Client: The target is a diguanylate cyclase from Halanaerobium, possibly a single domain of it: MQNNLINEETLQRLLEENKGLKAELEAKTKEIKYLSYHDELTGLYNRKFVYEEVKRLKESDSFPISVIIISLNKLKMINENHGHTQGDKYIKKAADLLKKNFNEGEILARIAGDELAVVLKKTEQEQVDKIAEQLNNSFDQANINNSKEFSLSIALGTSTMDARDAEV

The starting binder is a nanobody: QVQLVESGGGLVQPGGSLRLSCVDSRSLLNYARPNWYRQAPGKERELVAALSIAGSTEYADSVKGRFTISRDNAKNTVYLQMRDLKPEDTAVYYCNLGLSSDDDEDPWGQGTQVTVSS

Where does it sit?

Consultant: Its CDR1 and CDR3 loops meet two target helices, around K100 and N101 and from Q134 to Q141. CDR2 lies against the target loop carrying F102, N103 and E106. Numbering is sequential along each chain, with no antibody scheme. All structures and binding effects here are computed, not measured. Each mutant is compared with the reference, the best design so far.

Client: What comes of R to S at position 33, A to D at position 54 and T to I at position 57?

Consultant: That mutant scores far below the reference and is dropped. It has no reliable pose, so its contacts are unknown. Originally, binder R33 lies along target K100 to F102 and hydrogen-bonds to N103, binder A54 touches F102, and binder T57 grazes N103. Placing a charge beside phenylalanine could be costly, but no substitution is isolated.

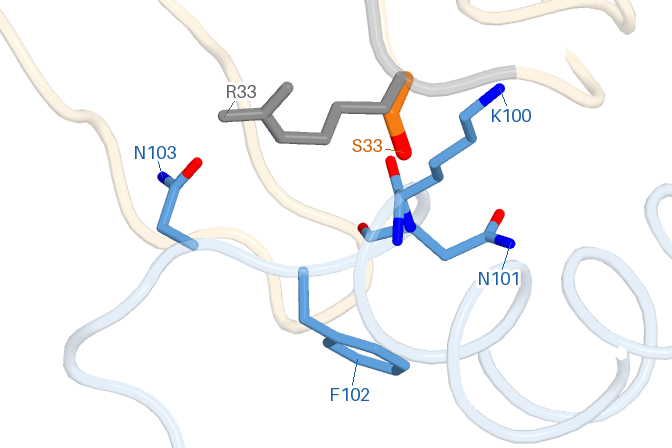
R to S at position 33, overlaid on the earlier pose, with the old side chain gray, the new one orange and target K100 to N103 blue. These views use one predicted model apiece and draw its polar contacts as dashes; some don't hold up in repeat predictions, and the text doesn't count them.

Client: And I to L at position 53, in CDR2?

Consultant: Predicted affinity is essentially unchanged, so isoleucine stays. Both residues make a backbone hydrogen bond with target N101 and nestle against F102 and L135. Leucine trades target I131 for Q134, apparently an even exchange.

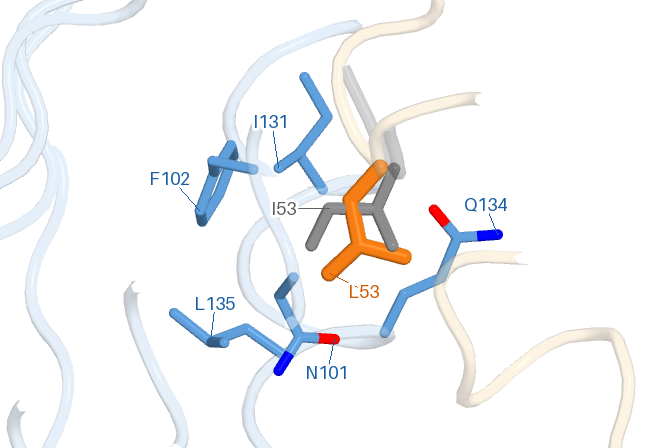
I to L at position 53, with target N101, F102, I131, Q134 and L135.

Client: What about S to P at position 100 with E to L at position 105, in CDR3?

Consultant: The predicted effect is negative, and neither is kept. Proline rests against target L97 and S138, but serine's backbone hydrogen bond to target K100 is gone. Binder position 105 goes from no stable contact to brushing target N145. Either substitution could be responsible.

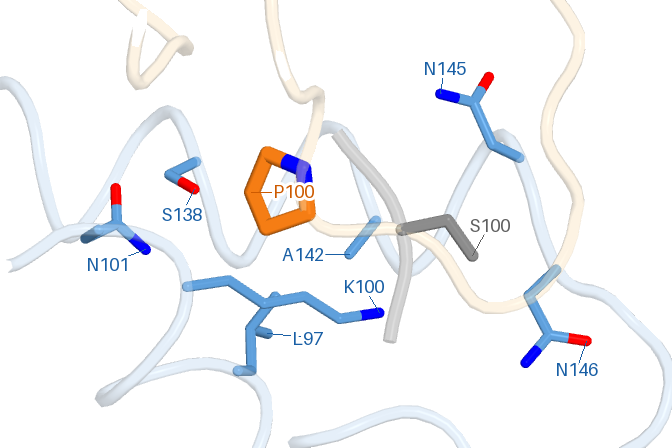
S to P at position 100, with target L97, K100 and S138.

Client: How does P to K at position 34, in CDR1, fare?

Consultant: It scores above the reference and replaces it. Neither residue makes lasting contact with the target, so the benefit is presumably indirect, perhaps from freeing a backbone that proline constrains. Binder Y31 gains a backbone hydrogen bond to target S138 and binder E58 engages target E104, while binder N30 loses its bond to Q134 and binder R33 its packing against F102.

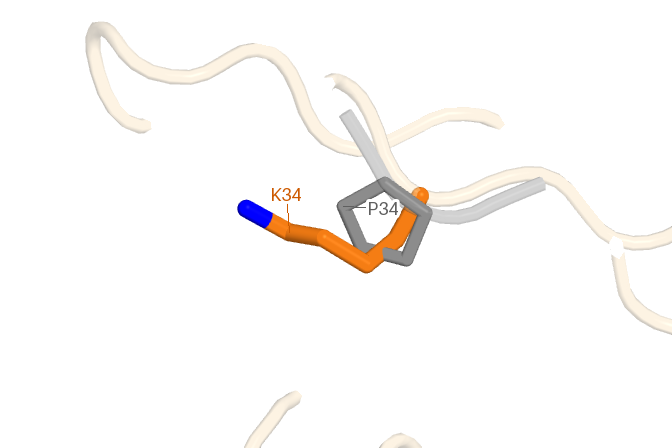
P to K at position 34, with no target residue near enough to draw.

Client: What does S to M at position 56 do?

Consultant: The predicted effect is neutral, and serine remains. Methionine retains the backbone hydrogen bond to target N103 but replaces the hydroxyl's bonds to N103 and E106 with packing against G105 and E106. The added packing may offset the lost polar contacts.

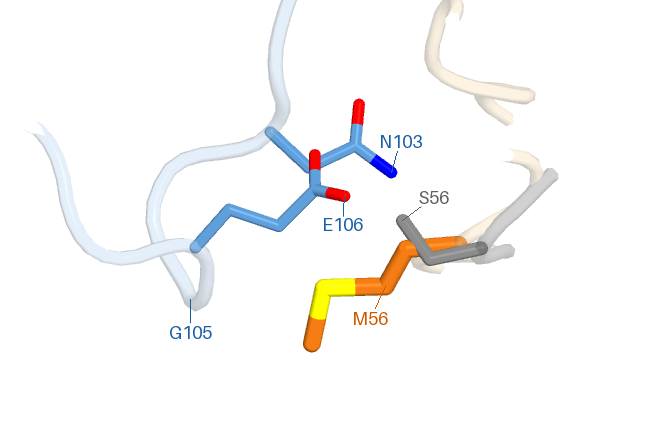
S to M at position 56, with target N103, G105 and E106.

Client: And A to S at position 32?

Consultant: It scores level with the reference and is set aside. Alanine only grazes target N101, and serine only grazes K100 and N101. The added hydroxyl finds no hydrogen-bond partner on the target.

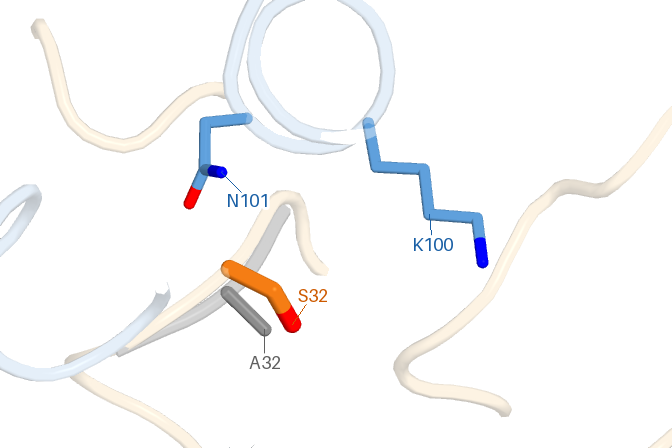
A to S at position 32, with target K100 and N101.

Client: What happens with S to W at position 101?

Consultant: Predicted affinity hardly moves, so the reference stands. Serine just brushes target D96 and K100, whereas tryptophan spreads over K93, A142, N146 and L152. Binder D103 also gains a salt bridge to target K100. These contacts don't explain the flat result, a reminder that more contact need not mean a better design.

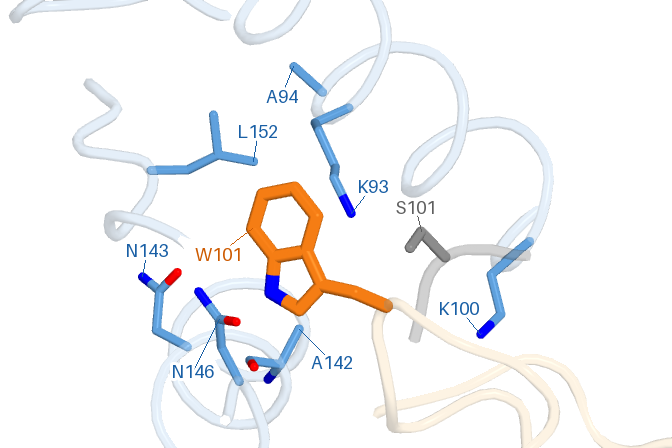
S to W at position 101, with target K93, A142, N146 and L152.

Client: What about I to L at position 53, now with binder K34 present?

Consultant: Predicted affinity is higher, and leucine joins the reference. It again exchanges target I131 for Q134 while holding N101, F102 and L135. This time binder R33 adds a backbone hydrogen bond to target N101, and binder S100 bonds to target N145. Since the local contacts match the earlier attempt, the gain may depend on how the surrounding loops settle.

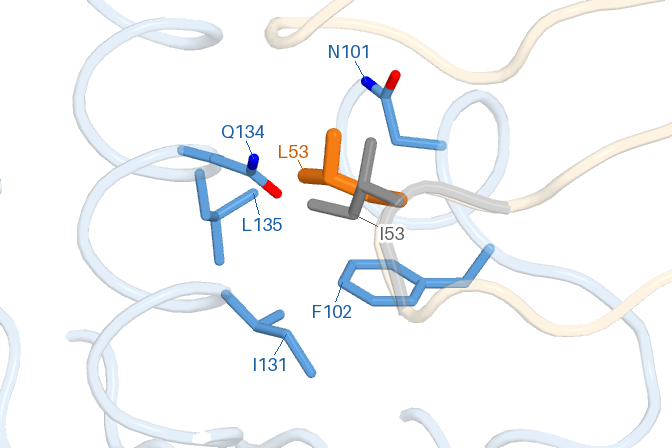
I to L at position 53, with target N101, F102, I131, Q134 and L135.

Client: And N to S at position 30, in CDR1?

Consultant: The predicted effect is negligible, and asparagine stays. Either side chain sits at the edge of the interface, only just reaching target Q134.

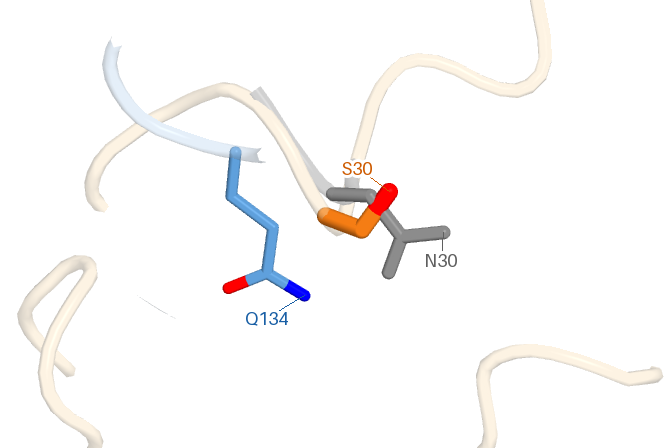
N to S at position 30, with target Q134.

Client: How about Y to I at position 31 together with E to D at position 58?

Consultant: The pair scores above the reference, and both carry forward. Isoleucine keeps tyrosine's contact with target N137 and the backbone hydrogen bond to S138, and adds packing against S138 and Q141. A compact, branched side chain may fit this helix face more closely. The shorter binder D58 still touches target N103 but loses its packing and hydrogen bond with target E104, whose like charge remains nearby. The credit cannot be divided.

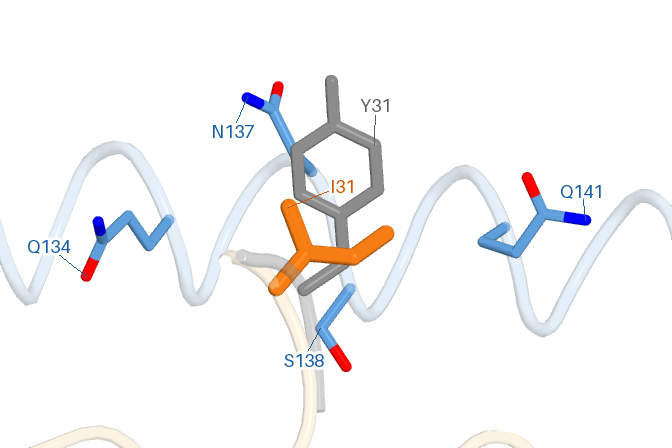
Y to I at position 31, with target N137, S138 and Q141.

Client: Does N to S at position 30 behave differently on this reference?

Consultant: It again scores about the same and is not adopted. Both residues now hydrogen-bond to target Q134 through their backbone, which may be why the side chain matters little.

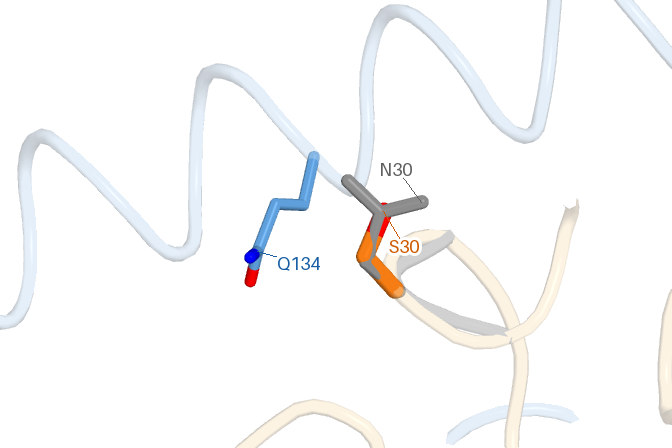
N to S at position 30, with target Q134.

Client: What of I to V at position 31 with R to G at position 33?

Consultant: Predicted affinity is about equal, so the reference holds. Valine retains only target N137. Glycine keeps the backbone bond to target N101 but loses arginine's packing and its hydrogen bonds to K100, F102 and N103. Binder N35 now bonds to the backbone of target K100 and binder L99 meets S138, perhaps compensating. Despite its reach, arginine is evidently replaceable here.

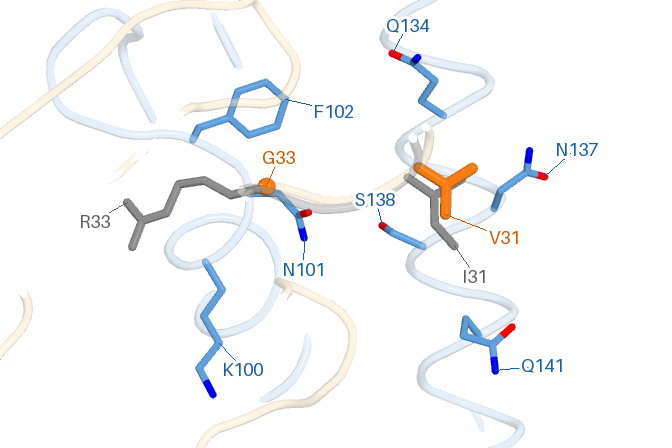
I to V at position 31 and R to G at position 33, with target K100 to N103, N137, S138 and Q141.

Client: And N to S at position 30, S to P at position 100 and S to V at position 101 together?

Consultant: The predicted effect is positive, making this mutant the reference. Binder S30 preserves the backbone bond to target Q134. Proline gives up serine's bond to target K100, settles against A142 and makes a backbone hydrogen bond to N145. Binder position 101 shifts from grazing the target's K100 helix to grazing N145, and binder L99 gains S138 and Q141.

Position 30 is neutral alone, which suggests the CDR3 pair is responsible. Proline also appears in an earlier mutant that scores below its reference, where it sits differently, so its value probably depends on context.

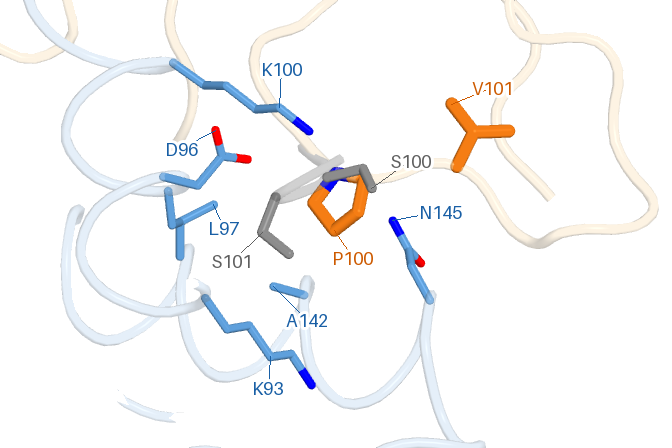
S to P at position 100 and S to V at position 101, with target K100, A142 and N145.

Client: What follows from R to Y at position 26 and I to D at position 31?

Consultant: Predicted affinity is much lower, and both are discarded. Binder position 26 loses its faint contact with target Q141 and N145. Aspartate only skims the helix, giving up isoleucine's packing and the backbone bond to target S138, and binder L28 loses Q141. A charge that prefers water may be unwelcome on this face, though position 26 could share the blame.

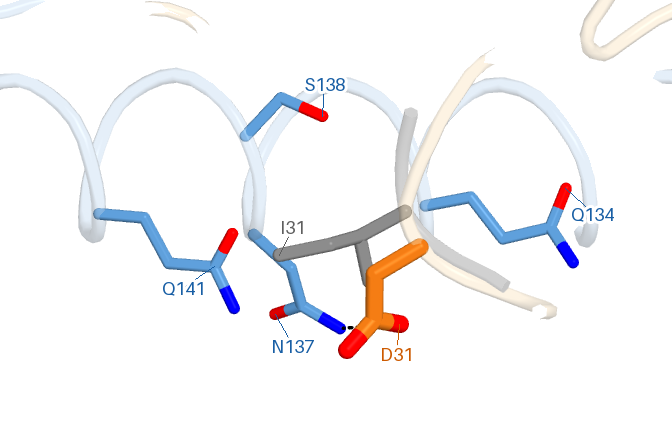
I to D at position 31, with target Q134, N137, S138 and Q141.

Client: How do S to F at position 52 and D to L at position 103 fare?

Consultant: They score far below the reference, which is retained. Phenylalanine contacts target N101 to N103 but cannot make serine's hydrogen bond to E106. Binder R33 also loses its bonds to target K100, F102 and N103, possibly through crowding. Those bonds are also absent with glycine at 33, so their loss is unlikely to be the whole explanation. At binder position 103, leucine drops aspartate's contact with the positively charged target K148. Either site could matter.

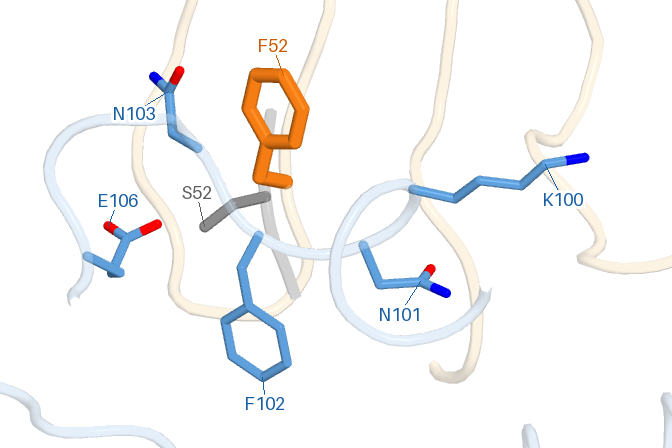
S to F at position 52, with target N101, F102, N103 and E106.

Client: What about L to I at position 53?

Consultant: The predicted effect is neutral, so leucine remains. Isoleucine keeps the backbone bond to target N101 and the packing against N101 and F102, but loses Q134 and L135. Across these comparisons, leucine's advantage looks dependent on the rest of the binder.

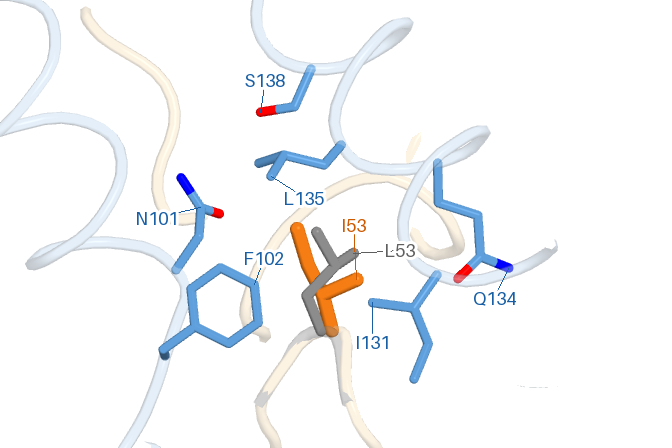
L to I at position 53, with target N101, F102, Q134 and L135.

Client: And I to T at position 31 with S to Q at position 56?

Consultant: Predicted affinity is lower, and neither is adopted. Threonine keeps target N137 and the backbone bond to S138 but loses packing against S138 and Q141. Glutamine keeps the backbone bond to target N103 and touches E106, without serine's side-chain bonds. Valine at 31 and methionine at 56 tolerate similar losses, so the added polarity may matter, but the cause is unresolved.

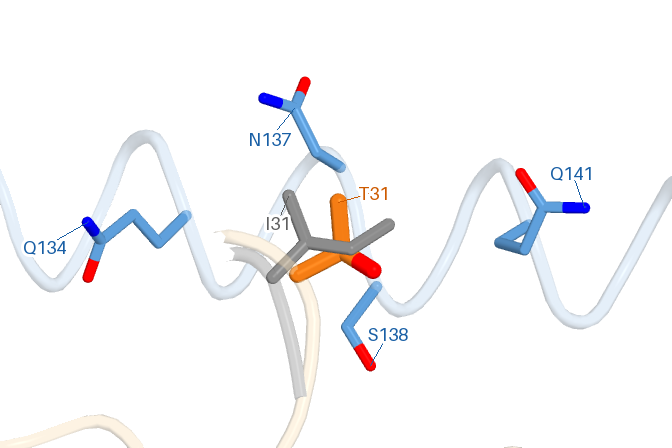
I to T at position 31, with target N137, S138 and Q141.

Client: Which design is best overall?

Consultant: The one carrying binder S30, I31, K34, L53, D58, P100 and V101, which scores far above the start and has a confidently predicted interface: QVQLVESGGGLVQPGGSLRLSCVDSRSLLSIARKNWYRQAPGKERELVAALSLAGSTDYADSVKGRFTISRDNAKNTVYLQMRDLKPEDTAVYYCNLGLPVDDDEDPWGQGTQVTVSS

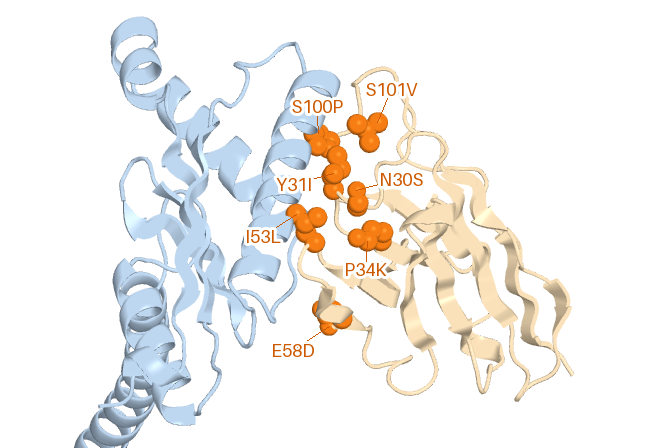
The whole final complex, with the target pale blue, the binder pale orange and side chains that differ from the start as orange spheres.

Client: What does this target want from a binder?

Consultant: At target N101 to E106, the predictions favor backbone hydrogen bonds from binder positions 33, 50, 53, 56 and 98, with small residues around F102 and N103: serine at 52, bonding to E106, and alanine at 54. Position 53 suits leucine or isoleucine against target F102. Arginine at 33 and serine at 56 add polar contacts, although each can be replaced in some settings.

Along the target helix from N137 to N145, they favor nonpolar side chains: isoleucine at binder 31, leucine at 28 and 99, and proline at 100 when accompanied by valine at 101. Away from direct contact, lysine is preferred to proline at 34.

The substitutions to be wary of are charged or polar residues at binder 31, aspartate at 54, a bulky ring at 52, and removing the acid at 103 near target K148. Each warning comes from a mutant with several substitutions, so these are tendencies in the predictions, not isolated effects.